# Exploring a minibinder for a Pelagibacter PASTA domain-containing protein

The target is a PASTA domain-containing protein from Candidatus Pelagibacter sp.

Target sequence: MSVYEGMAMWASITTPNTRFEPKYTINLVVDDETASQLKSEGYNVKDMEEGPTITIKRNVSGPNEMIRKAPALMDKNKNVLDCLVGNGSKVRVQAKPWKMNKNGQAFQGLELQAVQVIDLVQYSGGDGDEFDVLDNESEVDEL

Starting binder: ESELELARLAFSNFIDDFLWERFYPRFRELRRRGEPYFTPEMRREMERVYRERFRAFMRWFFRD

Predicted structure:
Amino acid sequence: MSVYEGMAMWASITTPNTRFEPKYTINLVVDDETASQLKSEGYNVKDMEEGPTITIKRNVSGPNEMIRKAPALMDKNKNVLDCLVGNGSKVRVQAKPWKMNKNGQAFQGLELQAVQVIDLVQYSGGDGDEFDVLDNESEVDEL
Amino acid sequence: ESELELARLAFSNFIDDFLWERFYPRFRELRRRGEPYFTPEMRREMERVYRERFRAFMRWFFRD
């Protein structure tokens, strides 16, 4: 289990993103030291406008059609939250590493377990208008 | 984990990297210019690529 701090982008924590296979997801913008460590461990850190970014996700569906629960969402006092986590929120993310090998190819990733919101950014009426213009999509950053 | 679940996890990471490499430079340039960058045409192209890579990945994963 690992914990990372950063700026949240395009988070879907309480409800899943359903563009492709349904998943809970967050893009976490991290500092350069954290990015270097993640790269040295073999994770794909993307160079985004907001800074170096890692995608952390959890599939809704599990084995034998099991349905996974949403990741935990809480505030800085560990009180349960049920809200949208706006772009720019400061968060801590708890993730579970996974690794596998198949046909000579190694794979690894981080499974989203919990999100603690330190500083919440909420939507306003003005911010929502831009999402409508872009067909209310953030999917390019969730890939 | 079932082998299918492992395939889904592996593909999810593969396709994220593949789509990012293929599409992000174009999205970044259009966003920098203030132009629409997640158009219906772009979405259809991304979906086509996703399906093509999914089929190829699953044939590879479950080969033999």

Every structure and binding effect described here is computed, and none is measured.

1. Does W20Y hurt or help binding? The binder's W20, in its first helix, rests against target K46. Prediction: it helps. Y20 keeps that contact, reaches target M48 and hydrogen-bonds to the backbone of target D47. Tyrosine probably suits this spot because it combines a ring for packing with a hydroxyl that can reach the backbone. This variant becomes the template for further substitutions.

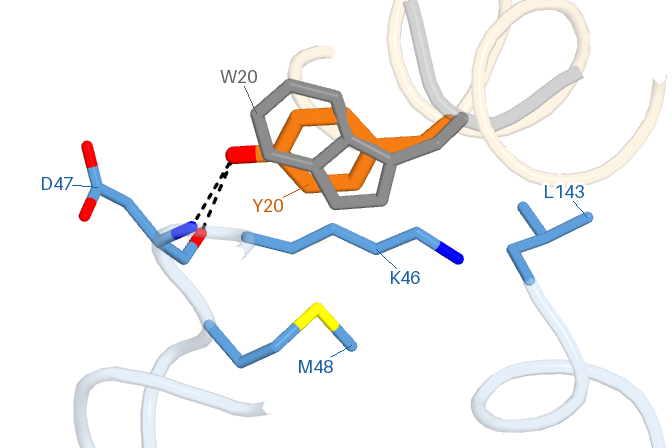
W20Y beside target K46, D47 and M48, with the old side chain in gray, the new one in orange and target residues in blue. Here and below, any dashes link polar atoms that lie close in one sampled model; some don't hold up in repeat predictions, and the text doesn't count them.

2. Does the S12N variant gain or lose affinity? Binder S12, also in the first helix, hydrogen-bonds to target K57 through both side chain and backbone. Prediction: neither; affinity is about conserved. N12 instead touches target K23 and hydrogen-bonds to target N59, apparently an even trade. The template stays.

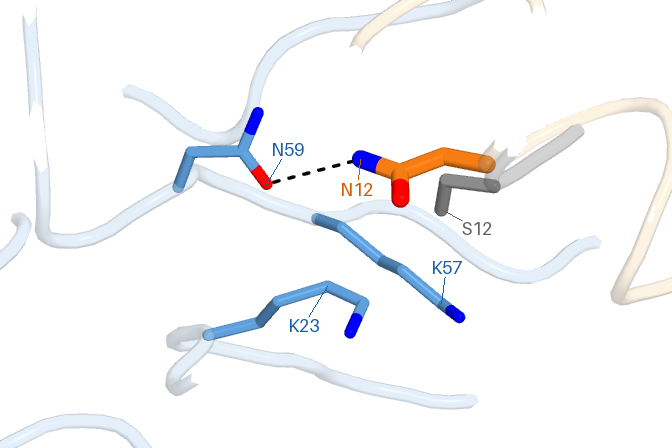
S12N with target K23, K57 and N59.

3. True or false: E1D with F23Y would favor binding? Binder E1, at the chain's tip, only grazes target R68, as F23 in the first helix does target L143. Prediction: false; binding is essentially unaffected. D1 meets target P63, while Y23 finds no lasting partner. Neither original residue seems to have had much to lose, and the template is unchanged.

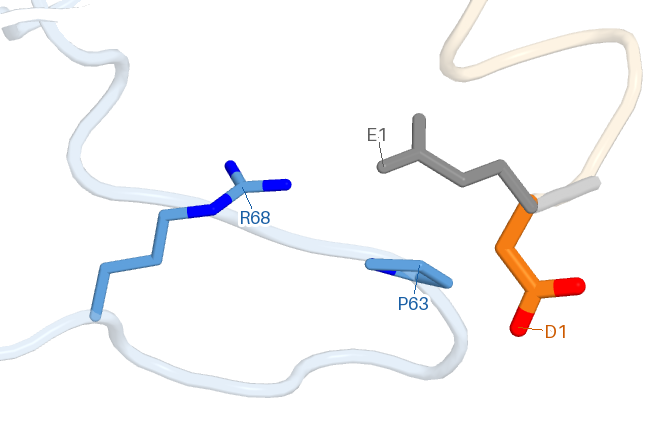
E1D near target P63 and R68.

4. How do L9F and F57V alter recognition? Binder L9 lies against target W98, and F57, in the second helix, against target F107. Prediction: recognition worsens greatly, so both are dropped. F9 spreads across target K57, R58, N59 and W98, but V57 loses touch with the target, and binder S12 loses its bonds to K57. Crowding at position 9, the missing ring at 57, or both could be responsible.

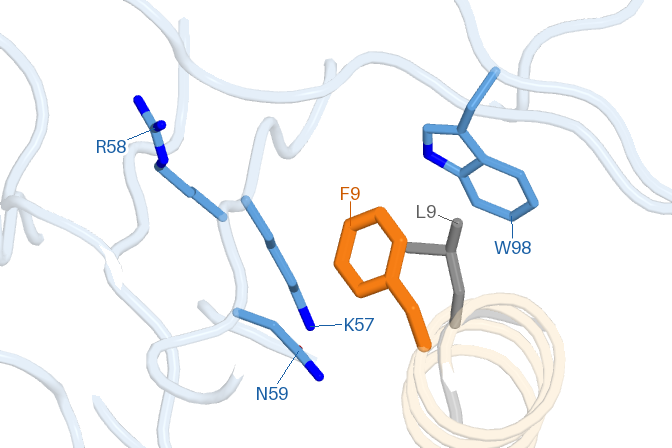
L9F with target K57, R58, N59 and W98.

5. Does Y50R help or hurt? Binder Y50, in the second helix, leans on target F20. Prediction: neither, and the template stands. R50 leans on the same ring, suggesting that arginine's long stem can substitute for an aromatic side chain here.

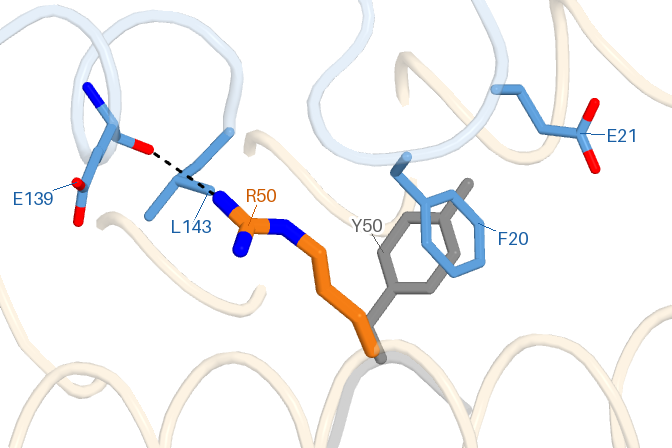
Y50R with target F20 and E21.

6. Is affinity gained or lost with E3D, L6Y, A10E and D16E? Along the first helix, E3 and D16 form salt bridges with target K102 and K57, respectively. Binder L6 touches target M100, and A10 touches target M100 and F107. Prediction: a great deal is lost, and the set is discarded. No reliable binding arrangement emerges, so there are no new contacts to inspect. Placing a charge at position 10, against nonpolar side chains, is a plausible but untested cause.

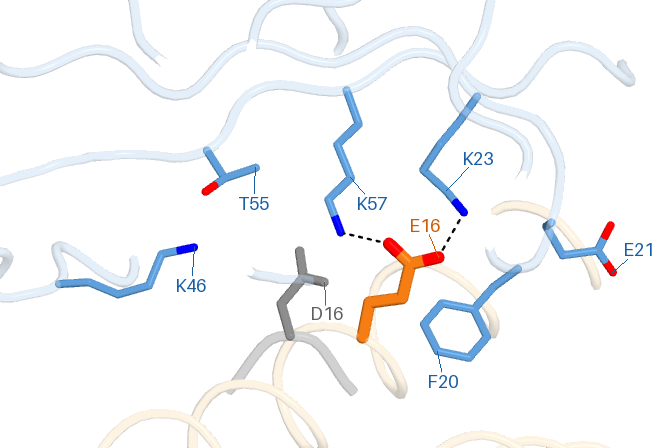
D16E with target K23, K46, T55 and K57.

7. True or false: E1V, L9K, D16S and R31I together would favor binding? Binder E1 skims target R68 and L9 contacts target W98. Binder D16 pairs with target K57, and R31, late in the first helix, with target E49 and D141. Prediction: false; binding is about the same. V1 has no stable contact, S16 hydrogen-bonds to K57, and I31 lies against E49. K9 retains W98 and adds a salt bridge to target E111, perhaps offsetting the lost bridges. The template is retained.

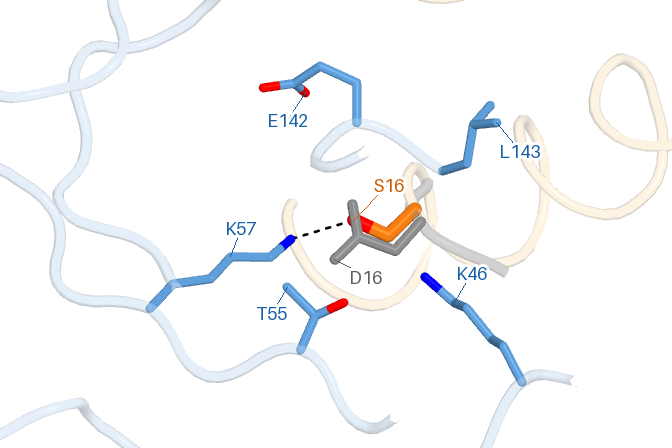
D16S with target K46, T55 and K57.

8. What does S12R do to recognition? The template's serine hydrogen-bonds to target K57. Prediction: recognition is essentially unchanged, so serine stays. The binder repositions, and R12 hydrogen-bonds to target N59 and the backbone of target E21. It also approaches the positively charged target K23, where repulsion may cancel any benefit.

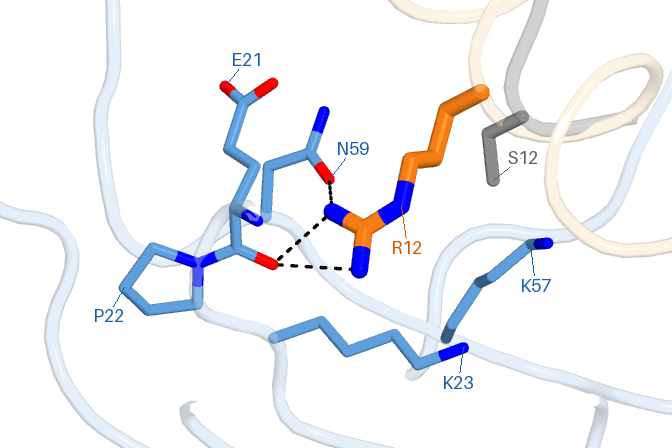
S12R with target E21, K23, K57 and N59.

9. Does F23I hurt or help? Binder F23 has only a glancing contact with target L143. Prediction: it hurts, and is not kept. I23 makes no persistent contact, and neighboring Y24 loses target M48. Since tyrosine was tolerated alongside E1D, a ring here may support the helix's placement better than a branched side chain, though direct contacts explain little.

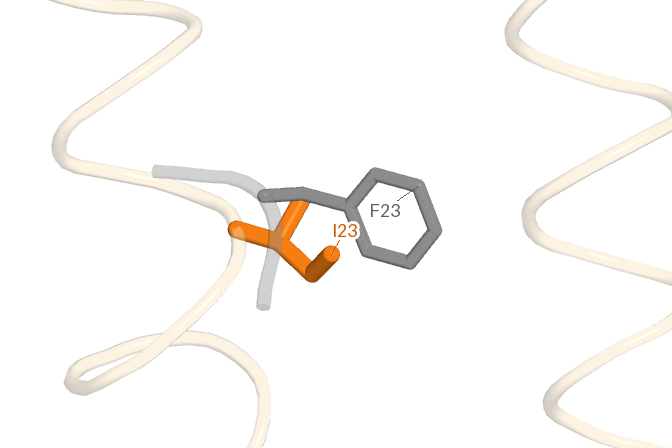
F23I, with the old binder overlaid on the new pose and no target residue near enough to draw.

10. Does the L6R and L19F variant gain or lose affinity? These first-helix leucines touch target M100 and L143, respectively. Prediction: it gains affinity. R6 keeps M100 and hydrogen-bonds to the backbone of target N101. F19 keeps L143 and reaches target F20, while binder D17 gains a salt bridge to target K46. Both substitutions add to existing packing, so either could contribute. Both enter the template.

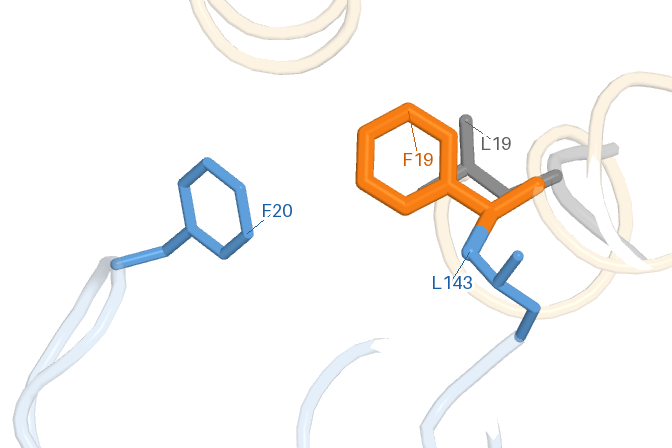
L19F with target F20 and L143.

11. True or false: E5D, F23H, E47L and Y50S together would favor binding? Binder E5 forms a salt bridge with target R68, and F23 brushes target L143. In the second helix, E47 pairs with target R19, and Y50 contacts target F20. Prediction: true. The binder settles into a different position, where D5 retains R68 and hydrogen-bonds through its backbone to target N59. H23 meets target F131, while L47 and S50 both touch F20. Better contact with these two target rings may outweigh the lost bonds, including that of binder R6 to N101. All four join the template, with no way to divide the credit.

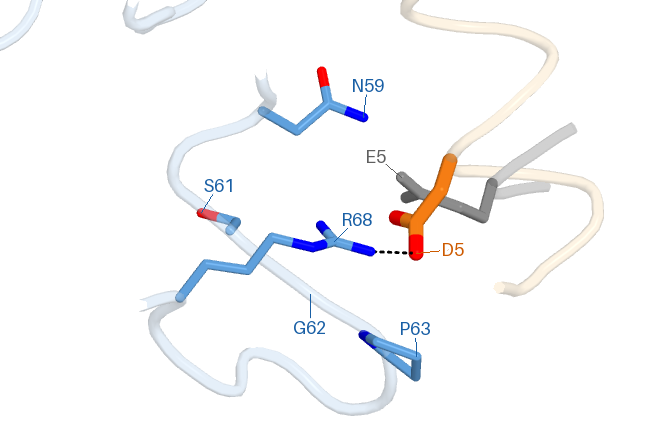
E5D with target N59, S61 and R68.

12. How do L9R, F38Y, R51E and F54K affect recognition? Binder L9 sits against target K57, N59 and W98, and F38, in the loop between helices, against target F131. Binder R51 and F54 both contact target F20. Prediction: recognition worsens sharply, and the template stays. In the altered pose, R9 pairs with target E111 but nears the like-charged target R68. Y38 and E51 have no steady partners, and K54 pairs with target E21. New salt bridges may be poor compensation for lost packing around F20 and F131.

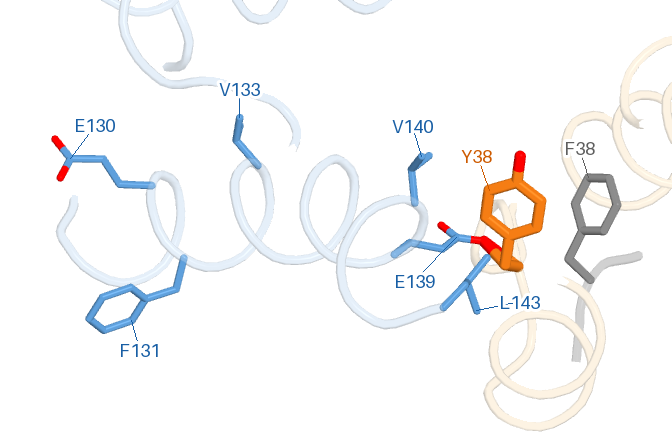
F38Y with target E130, F131 and V133.

13. Does S12N help or hurt on this template? Binder S12 now nestles against target K23 and K57, still hydrogen-bonding to the latter. Prediction: it hurts badly, so serine remains. N12 keeps the backbone bond to K57, but its side chain bonds to target N59, and binder D5 loses its own bond to N59. The same substitution was neutral earlier, which suggests that the newer pose leaves less room for adjustment.

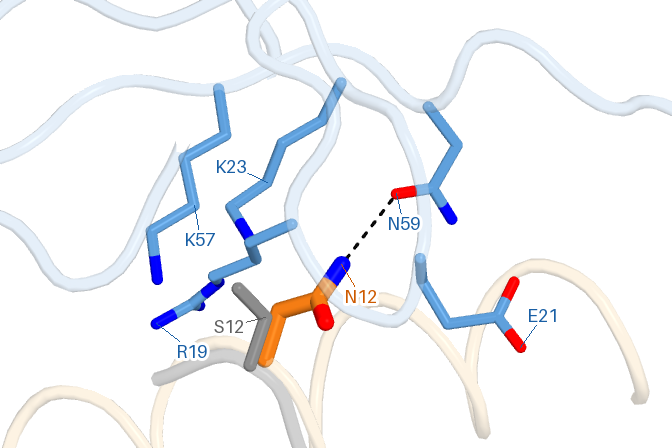
S12N with target K23, K57 and N59.

14. Do N13E and F38Y raise or lower affinity? Binder N13, in the first helix, hydrogen-bonds to target K57, and F38 rests against target F131. Prediction: affinity falls, and neither is adopted. E13 forms a salt bridge with K57 and touches target W98, while Y38 trades F131 for a hydrogen bond to target R19. The binder moves, and its E3 and D5 lose contacts with target K102 and N59. Those losses may outweigh the new polar pairings.

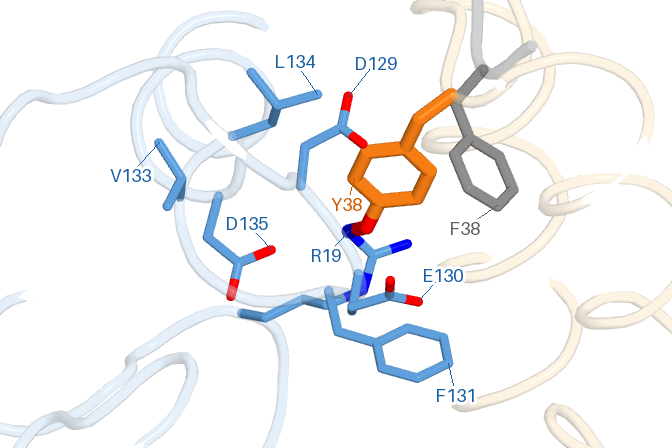
F38Y with target R19, F131 and V133.

15. True or false: E35P would favor binding? Binder E35, in the connecting loop, makes only slight contact with target D129. Prediction: false; it strongly disfavors binding and is left out. P35 has no steady contact, binder Y20 and Y24 lose target F131, and binder F27 loses D129. Proline restricts the backbone, so it may reshape the loop and disturb packing well beyond its own position.

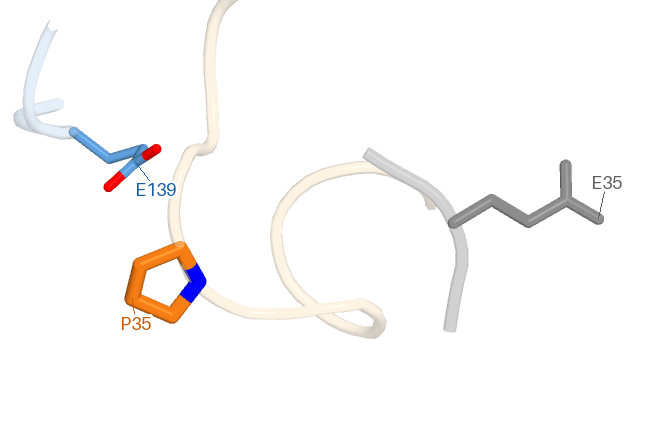
E35P near target E139, with the old binder overlaid on the new pose.

16. How does R31F change recognition? Binder R31 now forms a salt bridge with target E50. Prediction: recognition becomes much worse, and arginine is retained. F31 merely grazes target M48, and binder Y24 loses M48 and its bond to the backbone of target E49. The salt bridge may hold this end of the helix in place. R31I was tolerated, but in an earlier pose and with other substitutions.

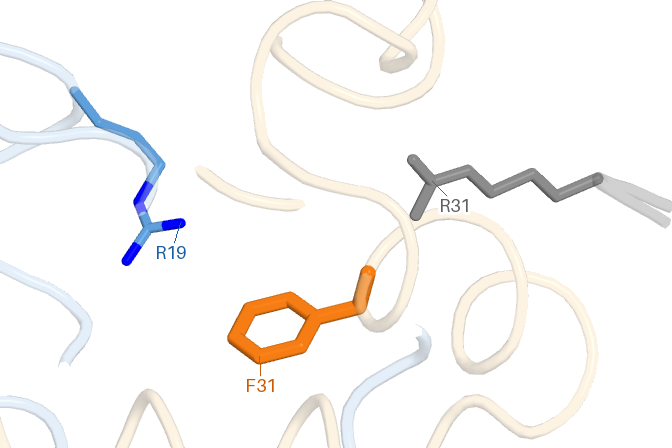
R31F near target R19, with the old binder overlaid on the new pose.

17. Do E3Q, D17Q, H23S and P36D hurt or help? Binder E3 pairs with target K102, and D17 bonds to target N44 and K46. Binder H23 lies against target F131, and the loop's P36 skims target D129. Prediction: they hurt, and none carries forward. Q3, Q17 and S23 keep only faint contact with those partners, and D36 has no stable contact. Losing the salt bridges and the histidine ring could each contribute.

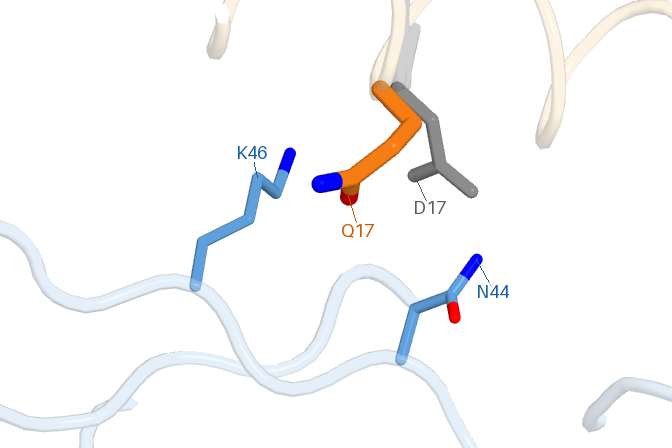
D17Q with target N44 and K46.

18. Does the F27Y variant gain or lose affinity? Binder F27, in the first helix, lies along target D129, E130 and F131. Prediction: neither; affinity is about conserved. Y27 keeps E130 and F131 and hydrogen-bonds to the F131 backbone, but it gives up D129, and binder Y20 loses F131. The changes appear to balance, and the template stands.

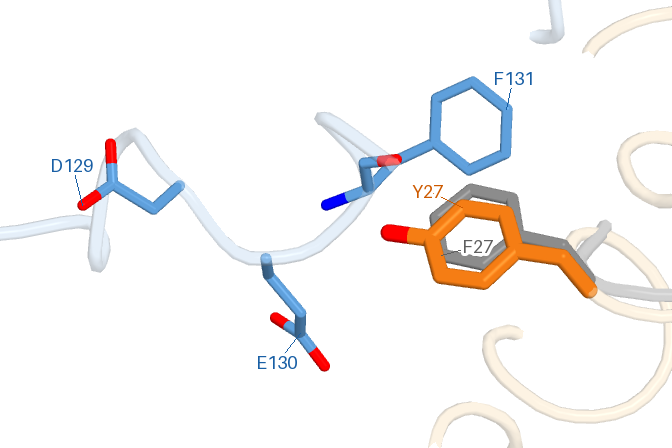
F27Y with target D129, E130 and F131.

The best design overall is variant 11, carrying E5D, L6R, L19F, W20Y, F23H, E47L and Y50S. It is predicted to bind far better than the starting design, with a confidently modelled interface.

Final binder: ESELDRARLAFSNFIDDFFYERHYPRFRELRRRGEPYFTPEMRREMLRVSRERFRAFMRWFFRD

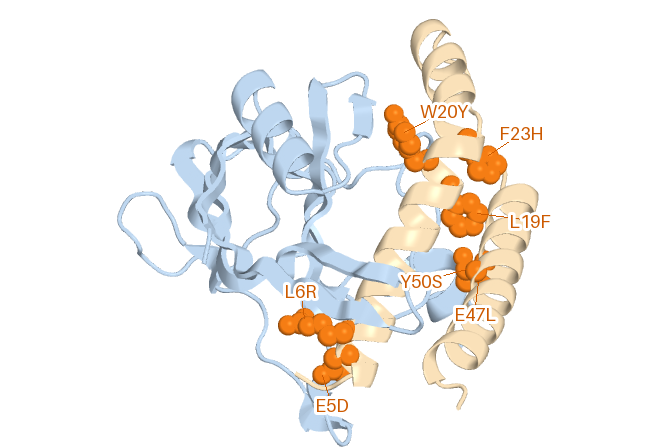
The final complex, with the target in pale blue, the binder in pale orange and side chains that differ from the start as orange spheres.

What does this target want from a binder? The predictions favor nonpolar packing around its aromatic residues. Target F131 is met by the rings of binder Y20, H23, Y24, F27 and F38, and target F20 by binder F11, L47, S50, R51 and F54. Binder R6, L9, A10, F57, W60 and F61 cover the patch formed by target W98, M100 and F107. The clearest single gain is tyrosine at position 20, which both packs and bonds to the target's backbone.

Around this packing, the modelled interface favors complementary charges. Acidic binder residues at 3, 5, 16 and 17 face target K102, R68, K57 and K46, respectively, while arginines at 8 and 31 face target E21 and E50. In the final pose, a small serine at 12 suits target K57.

The predictions argue against proline at binder position 35, isoleucine at 23 and, in the final pose, asparagine at 12 or phenylalanine at 31. Charges at 10 or 54, tyrosine at 38 and valine at 57 also deserve caution, although each was tested only alongside other substitutions.